Nanobody edits against a Streptomyces XRE-family regulator

The target is a transcriptional regulator with an XRE-family HTH domain, from Streptomyces; the sequence shown may be one domain of it.

Target, numbered from its first residue: MKMRAARRTARLTQQQLADRIECEVKSISRWENGYRAPDLNDLIRIADALGVPLADLVRDPAAGAGDPPAAGR

Starting binder, a nanobody, also numbered straight along the chain: QVQLVESGGGLVQVGGSLRLSCVVSGSVRFLGRIGWYRQAPGKRREMVADIFGGDETNYAGSVKGRFTISRDNAKKTSYLQMNNVKPEDTGVYYCRLQRAGEYWGQGTQVTVSS

Co-folded model of the target and the binder:
């Protein structure tokens, strides 16, 4: 899940992210574990709290292979 | 609408100190990643420092040990404490807020004189 990677790169716990966007920590957990998909407004709130471009949350990384070198697709 | 306003610039003697402030206004809940950039005349804008995550920081090598970045989310403000300033620190200092998009301030002039 791209959200988990972005959160970990920002070195935030799920609770810290939940506090920043004013949601329950279980919402973060459910989104990261795939039990529920965040909507666009949720993704914007997450991007704002993490300080990352929205594209970083919606871009599907290749499964460890084939990532383009620094070029946004 | 989000706006960034820098302040605290001015004339400072070599070896002196100066504190810059960047106040963010608008519908902003948290300063998730905020930083400072500078541009000297005829040069490209360069990163000076930023603060993100749980107060993780990055500094340009030329300012490490002399400058300190911080943020106060209650005041929606980032600070850049500039100590032991050098002539090469002269330039316009810009605040940058990274959200889903990015926002820049108009800049504040810092001039280091001997």
């Amino acid at each position: 899940m791209k959200m988990r990677a972005a959160r970990r790169t920002a070195r935030l716990t799920q609770q810290q992210l939940a506090d920043r966007i004013e949601c329950e920590v279980k919402s973060i957990s459910r989104w990261e574990n795939g039990y529920r998909a965040p909507d666009l407004n949720d993704l914007i709130r997450i991007a704002d709290a993490l300080g990352v471009p929205l594209a970083d949350l919606v871009r599907d990384p290749a499964a460890g292979a084939g990532d383009p070198p620094a070029a946004g697709r | 609408q989000v706006q960034l306003v820098e302040s605290g610039g001015g004339l400072v003697q070599v070896g002196g100190s100066l504190r810059l402030s960047c106040v963010v206004s608008g519908s902003v809940r948290f300063l998730g990643r905020i930083g400072w950039y500078r541009q000297a005349p005829g040069k490209r804008r360069e990163m000076v420092a930023d603060i993100f995550g749980g107060d993780e920081t990055n500094y340009a090598g030329s300012v490490k040990g002399r400058f300190t970045i911080s943020r106060d989310n209650a005041k929606k403000t980032s600070y850049l404490q500039m100590n032991n300033v050098k002539p090469e620190d002269t330039g316009v200092y810009y605040c940058r807020l990274q959200r889903a998009g990015e926002y820049w301030g108009q800049g504040t002039q810092v001039t280091v004189s001997s």

Everything said here about structure and binding is computed from modelled complexes of the two proteins; none of it has been measured.

1. Does G32→L improve complementarity at the interface with the target? G32 is in the binder's first CDR loop, where it lies lightly against the target's R20, D48, A49, L50 and G51. No, predicted binding worsens by a wide margin, and the starting design remains the current lead. The model finds no dependable placement for the L32 design, so its contacts can't be read. A likely reason is size: glycine has no side chain, and leucine brings a bulky one into a spot close to five target residues.

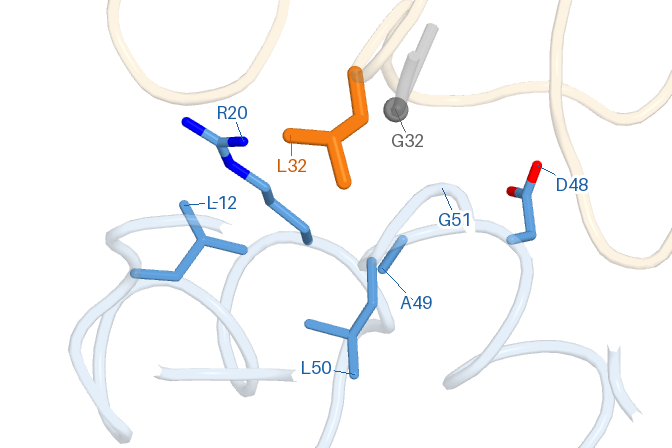
Close-up of G32→L, with the old side chain in gray, the new one in orange and target residues L12, R20, D48, A49, L50 and G51 in blue. The close-ups each come from a single predicted structure, whose polar contacts are dashed; the discussion ignores those that don't recur across predictions.

2. What's the binding verdict on R29→F? R29, also in the first CDR loop, forms a salt bridge with the target's E22. Unfavorable: much weaker binding is predicted, and the current lead is unchanged. Again the modelled complex doesn't settle into a trustworthy arrangement. The edit swaps a positive charge for an uncharged aromatic ring, which can't pair with E22's negative charge, and that probably accounts for at least part of the loss.

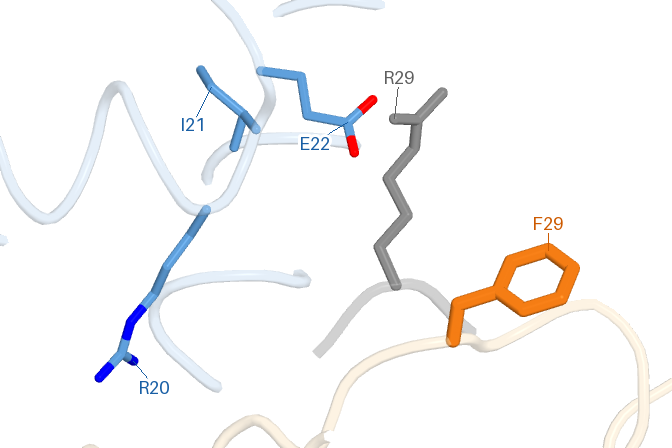
Close-up of R29→F, the variant laid onto the earlier design's pose, with target residues R20, I21 and E22.

3. Does A100→P compromise binding? A100 sits in the third CDR loop and works through its backbone, which hydrogen-bonds to the target's D48 and to the backbone of L54. Yes, predicted binding is badly compromised, and the current lead stays as it was. No reliable pose emerges for P100. Proline stiffens the chain and has less backbone hydrogen-bonding capacity than other residues, a plausible handicap at a position whose contacts run through the backbone.

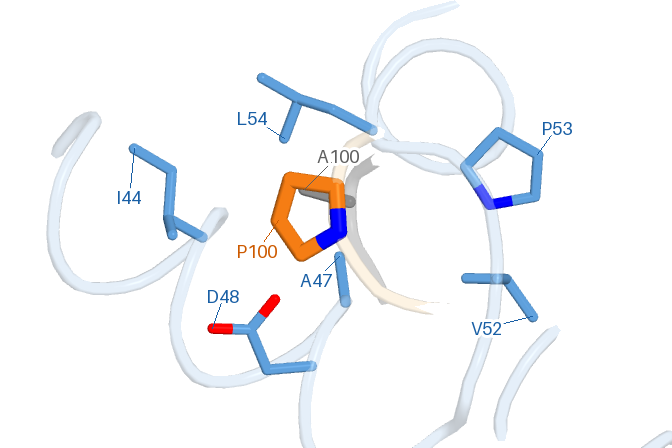
Close-up of A100→P, the variant laid onto the earlier design's pose, with target residues I44, A47, D48, V52, P53 and L54.

4. Suppose E56→I were introduced into the binder. What would happen to its binding? E56, in the second CDR loop, packs against the target's R11 and forms a salt bridge with it. Binding would likely improve, by the prediction, so I56 is carried forward in a new current lead. The binder shifts its pose. I56 now rests on A10 as well as R11, and the backbones of G53 and G54 gain hydrogen bonds to those of L50 and A10, while Q98 loses its packing on G51, V52 and P53. The gain may come from a greasy side chain suiting A10 better than a charged one, though the shift makes it hard to isolate.

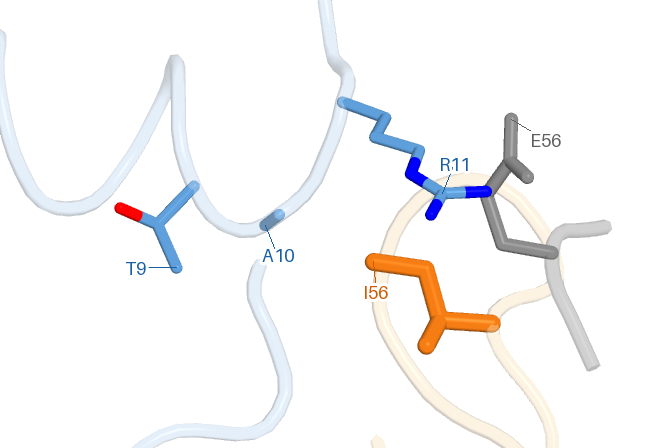
Close-up of E56→I, with target residues T9, A10 and R11.

5. Would you class F52→L as affinity-enhancing, affinity-reducing or affinity-neutral? F52 is in the second CDR loop and, in the current lead, packs on the target's G51. Affinity-reducing, and strongly so by the prediction; F52 stays. L52 only grazes T9 and A10. F30 picks up D48 and A49, and Q98 regains G51, but G53 loses its backbone bond to L50 and I56 loses A10. Leucine is smaller than phenylalanine and not aromatic, so it probably covers this patch less well.

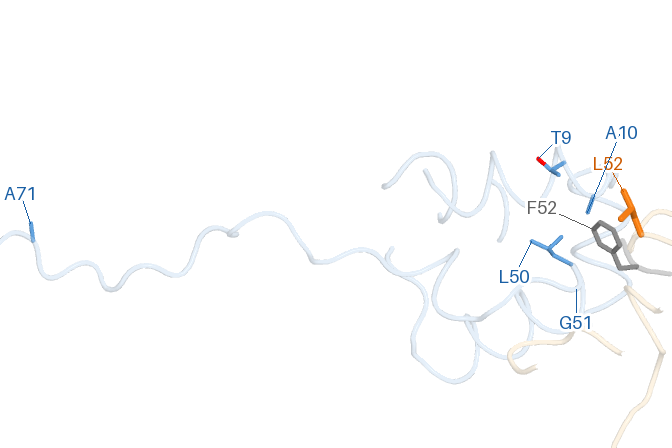
Close-up of F52→L, with target residues T9, A10, L50, G51 and A71.

6. What is the binding consequence of the G32→N variant for the target? G32 still makes only light contact, now with the target's D48, A49, L50 and G51. Much reduced binding is predicted, and G32 is kept. N32 does pack on D48 and A49, yet R99 in the third CDR loop loses both its packing and its salt bridge with D48, and G53 loses its backbone bond to L50. The likely lesson is that even a modest polar side chain here costs more at neighbouring contacts than it adds.

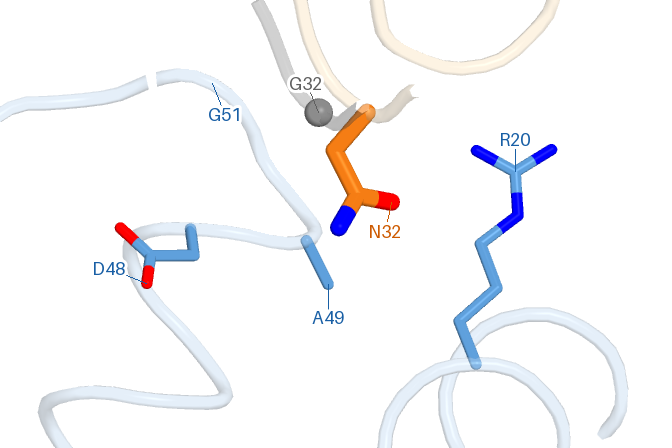
Close-up of G32→N, with target residues R20, D48, A49 and G51.

7. Does A100→L/G101→L improve complementarity at the interface with the target? Both residues are in the third CDR loop. In the current lead, A100's backbone hydrogen-bonds to the target's D48, while G101 has no steady contact. Yes, binding is predicted to improve, and both leucines join the current lead. The contacts don't explain why: L100 merely skims D48, without the earlier hydrogen bond, and L101 still touches nothing steadily. Since the two edits came together, neither can be given the credit.

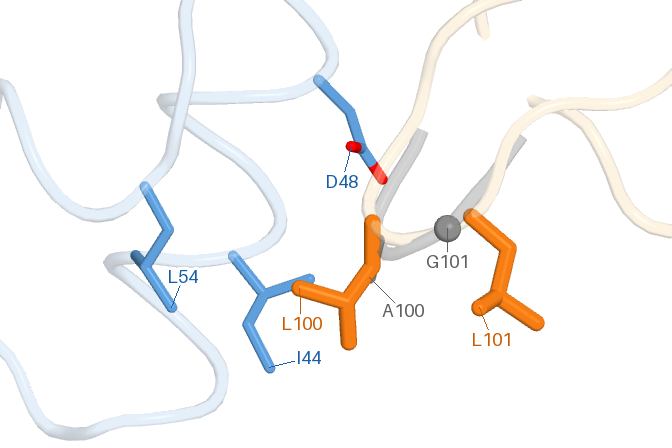
Close-up of A100→L/G101→L, with target residues I44, D48 and L54.

8. What's the binding verdict on G53→N/L100→V? The backbone of G53, in the second CDR loop, hydrogen-bonds to the target's R20 and to the backbone of L50; L100 lightly touches D48. Unfavorable: much weaker binding is predicted, and the current lead keeps G53 and L100. The model offers no firm placement for this pair, so there are no new contacts to compare. Adding a side chain at G53 could disturb its backbone bonds, but the valine may share the blame.

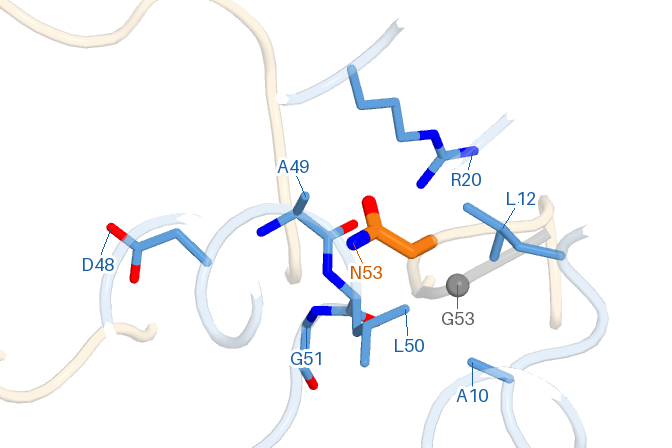
Close-up of G53→N, the variant laid onto the earlier design's pose, with target residues A10, L12, R20, D48, A49, L50 and G51.

9. Does I56→E/L100→A compromise binding? This restores the starting residues at both positions while L101 stays. I56 packs on the target's A10 and R11, and L100 skims D48. Yes, weaker binding is predicted, and the current lead holds. E56 now packs on R11 alone. A100 recovers its backbone bonds to D48 and L54, F52 reaches A10, and Q98 returns to G51 and V52, but G53 and G54 lose their backbone bonds to L50 and A10. The loss of greasy contact between residue 56 and A10 may matter, though the pair can't be untangled here.

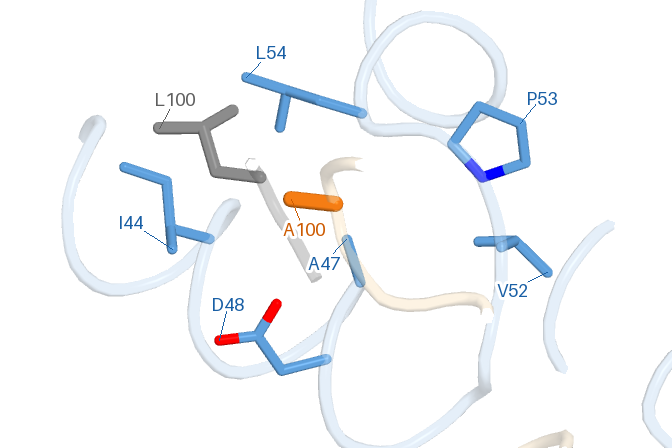
Close-up of L100→A, with target residues I44, A47, D48, V52, P53 and L54.

10. Suppose R29→N were introduced into the binder. What would happen to its binding? In the current lead R29 lies close to the target's R45, a residue of like charge. Binding would probably weaken a great deal, by the prediction, so R29 stays. N29 manages only a slight touch on E22. Removing the crowding of two positive charges might have been expected to help, but asparagine also gives up the charge that can attract the acidic E22, and that seems the larger effect.

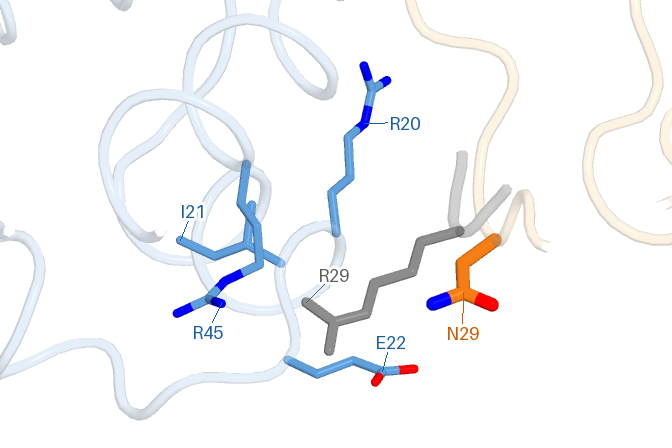
Close-up of R29→N, with target residues R20, I21, E22 and R45.

11. Is I56→E, on its own, affinity-enhancing, affinity-reducing or affinity-neutral? I56 packs on the target's A10 and R11. Affinity-reducing, by a large predicted margin, and I56 is retained. No dependable pose is found for this version. Glutamate could in principle pair with R11, but it is a poor match for the small, nonpolar A10. The drop is larger than when the same edit came with L100→A, so that alanine doesn't look like the main cause of the earlier loss.

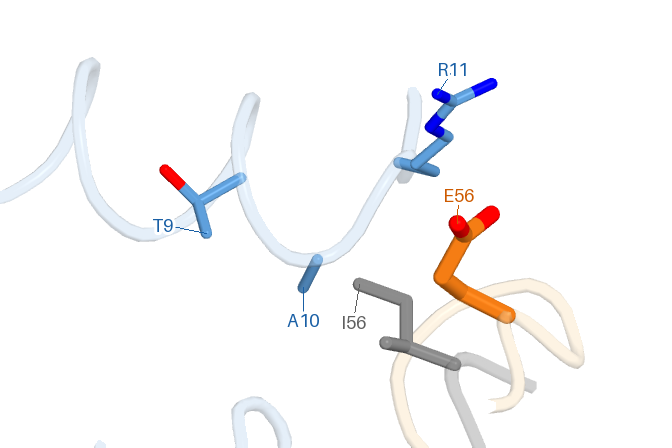
Close-up of I56→E, with target residues T9, A10 and R11.

12. What is the binding consequence of the F30→W/R33→H variant for the target? Both positions are in the first CDR loop: F30 packs on the target's R20, and R33 packs on G51. Much reduced binding is predicted, and the current lead is unchanged. The modelled complex is too uncertain to show what W30 and H33 do. One edit enlarges an aromatic side chain and the other shortens a long, charged one; either could upset the fit, and this design can't say which.

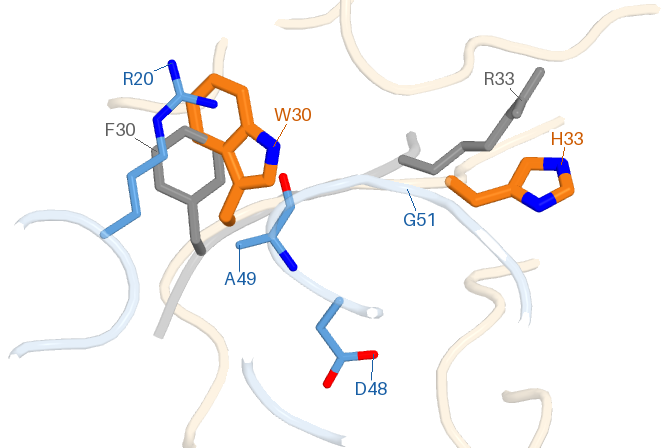
Close-up of F30→W/R33→H, with target residues R20, D48, A49 and G51.

13. Does I56→L/L100→I improve complementarity at the interface with the target? I56 rests on the target's A10 and R11, while L100 skims D48. No, predicted binding worsens, and the current lead keeps both residues. On paper the contacts look sound: L56 still packs on A10 and R11, and I100 gains a backbone hydrogen bond to D48 and packing on L54. They don't explain the loss. Perhaps the changed side-chain shapes fit less well, but neither edit can be singled out.

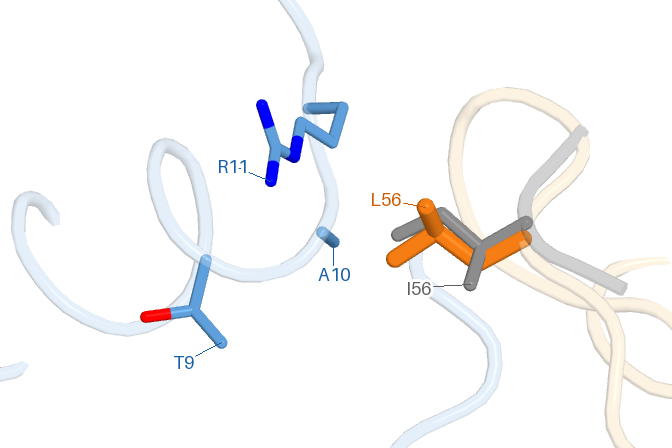
Close-up of I56→L, with target residues T9, A10 and R11.

14. What's the binding verdict on F30→W alone? F30 packs on the target's R20. Unfavorable: weaker binding is predicted, and F30 remains. W30 keeps the packing on R20, and F52 even gains A10, so the contacts give no clear reason; tryptophan's extra bulk may simply sit less comfortably. The fall is smaller than when R33→H came along, which hints that the histidine added to the damage in that pair.

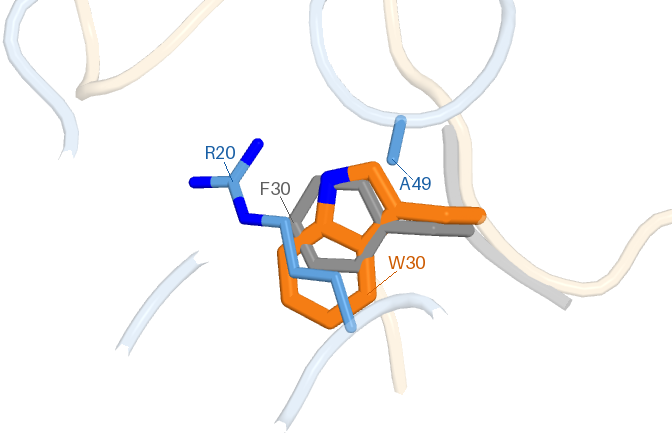
Close-up of F30→W, with target residues R20 and A49.

15. Does G54→R compromise binding? G54, in the second CDR loop, makes a backbone-to-backbone hydrogen bond with the target's A10. Yes, predicted binding is severely compromised, and G54 stays in the current lead. R54 is left without a credible pose. The edit puts a long, positively charged side chain where there was none, next to a part of the target that includes R11, so both bulk and charge repulsion are likely culprits.

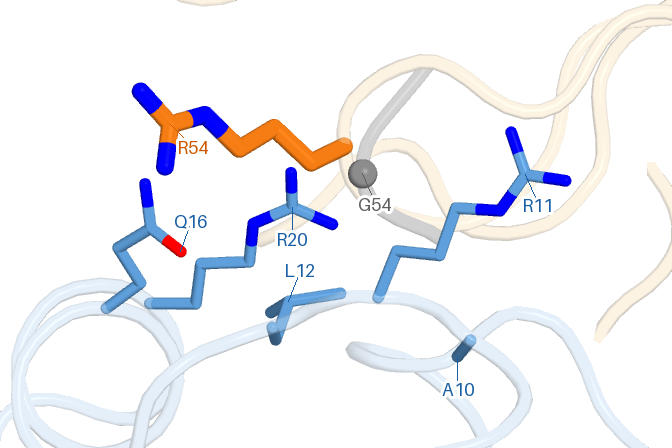
Close-up of G54→R, the variant laid onto the earlier design's pose, with target residues A10, R11, L12, Q16 and R20.

16. Suppose F30→Q were introduced into the binder. What would happen to its binding? F30 packs on the target's R20. It would probably weaken sharply, according to the prediction, and the current lead is kept. Q30 turns up against A49 instead of R20. Glutamine is polar and has no aromatic ring, so it is likely a poor substitute both for the lost packing on R20 and beside nonpolar A49.

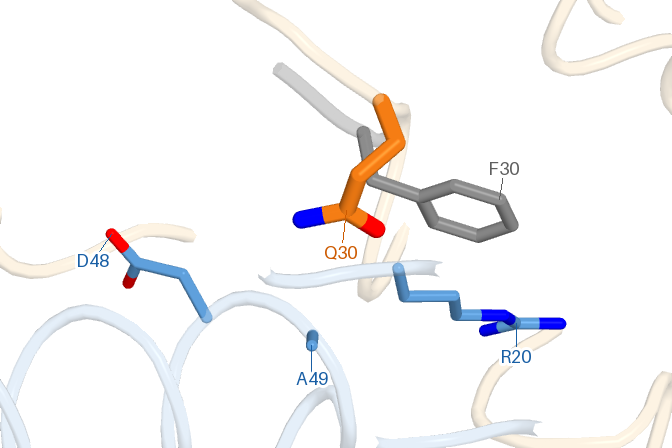
Close-up of F30→Q, with target residues R20, D48 and A49.

17. How would you class I56→S: affinity-enhancing, affinity-reducing or affinity-neutral? I56 packs on the target's A10 and R11. Affinity-reducing, with a large predicted loss, so I56 stays. S56 is near the same two residues but scarcely meets them. Serine is small and polar, and probably leaves uncovered the surface that isoleucine fills.

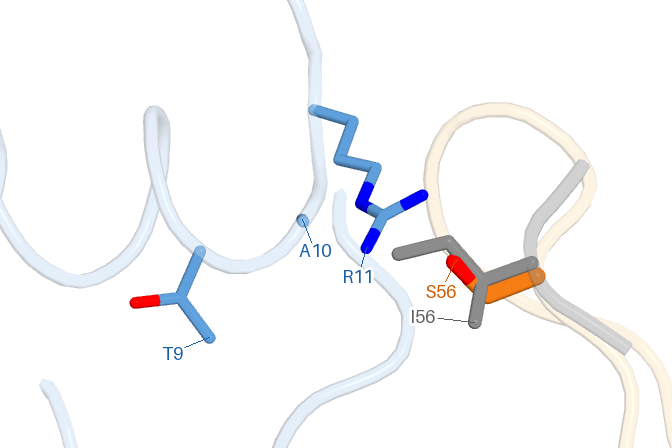
Close-up of I56→S, with target residues T9, A10 and R11.

18. What is the binding consequence of the F30→L variant for the target? F30 packs on the target's R20. Much reduced binding is predicted, and F30 is kept. Yet L30 packs on both R20 and A49, F52 gains A10, and L100 gains L54, so a tally of contacts would point the other way. What leucine lacks is the aromatic ring, which may interact favorably with the charged R20; that remains a guess.

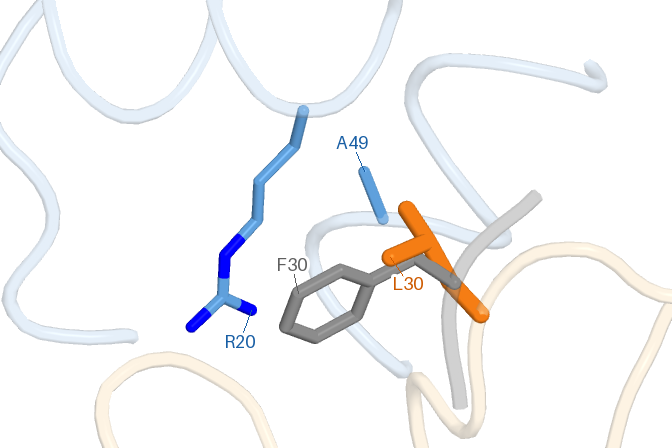
Close-up of F30→L, with target residues R20 and A49.

19. Does F52→W improve complementarity at the interface with the target? F52 packs on the target's G51. Yes, binding is predicted to improve, and W52 enters the current lead. The new side chain packs on T9, A10 and V52. Tryptophan is larger than phenylalanine and still aromatic, so it can probably cover more of this mostly nonpolar patch.

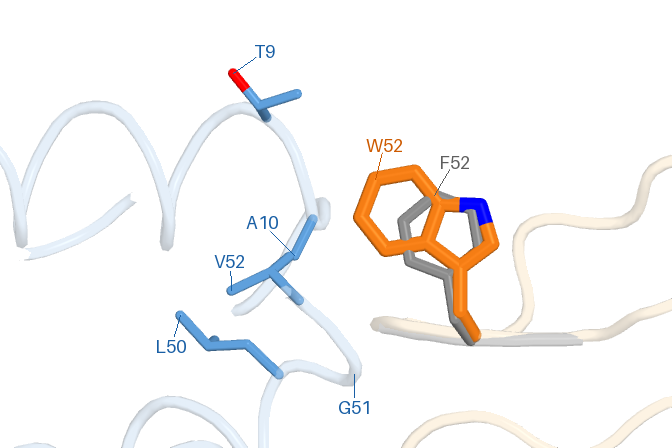
Close-up of F52→W, with target residues T9, A10, L50, G51 and V52.

Which design comes out on top? The last lead does: the starting nanobody with E56→I, A100→L, G101→L and F52→W. It is predicted to bind far more strongly than the start, through an interface modelled with confidence.

Best design: QVQLVESGGGLVQVGGSLRLSCVVSGSVRFLGRIGWYRQAPGKRREMVADIWGGDITNYAGSVKGRFTISRDNAKKTSYLQMNNVKPEDTGVYYCRLQRLLEYWGQGTQVTVSS

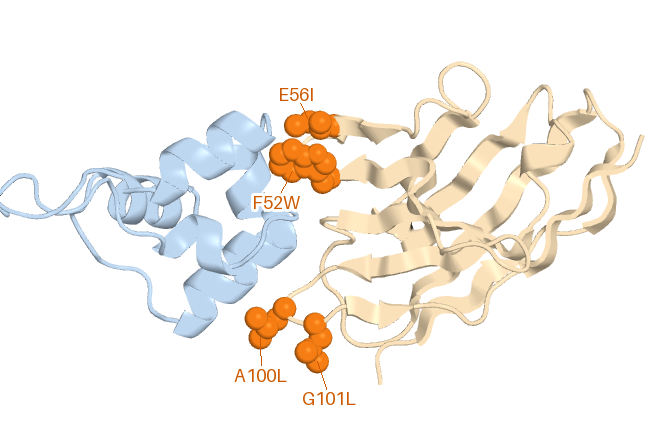
The whole final complex, with the target in pale blue, the binder in pale orange and the side chains that differ from the start as orange spheres.

What, then, does this target want from a binder? In the second CDR loop, the predictions favor a large aromatic side chain at 52, over T9, A10 and V52: tryptophan ranks above phenylalanine, and leucine far below it. At 56 they favor isoleucine against A10 and R11. Glutamate and serine do worse there, even though glutamate can pair with R11; leucine was tried only alongside another edit, so its case is open.

In the first CDR loop, position 29 wants arginine, close to acidic E22, since both phenylalanine and asparagine cost a great deal. Position 30 wants phenylalanine on R20: tryptophan loses some predicted binding, leucine and glutamine much more. R33 packs on G51 and is best left alone, though its one replacement came with a second edit.

The glycines deserve respect. At 32, both leucine and asparagine are heavily penalised. At 54, arginine is too, where the backbone bonds to A10. G53 bonds through its backbone to R20 and L50, and the single edit there, made together with another, also fared badly.

In the third CDR loop, R99 packs on D48 and forms a salt bridge with it; it was never varied, but losing that contact accompanied one large drop. Proline at 100 is to be avoided. Leucines at 100 and 101 help as a pair, for reasons the contacts don't show.

Above all, the predictions favor filling the nonpolar patch around A10 with large, greasy side chains, keeping positive charge near E22 and D48, and adding neither bulk at the tight glycines nor more positive charge near R11.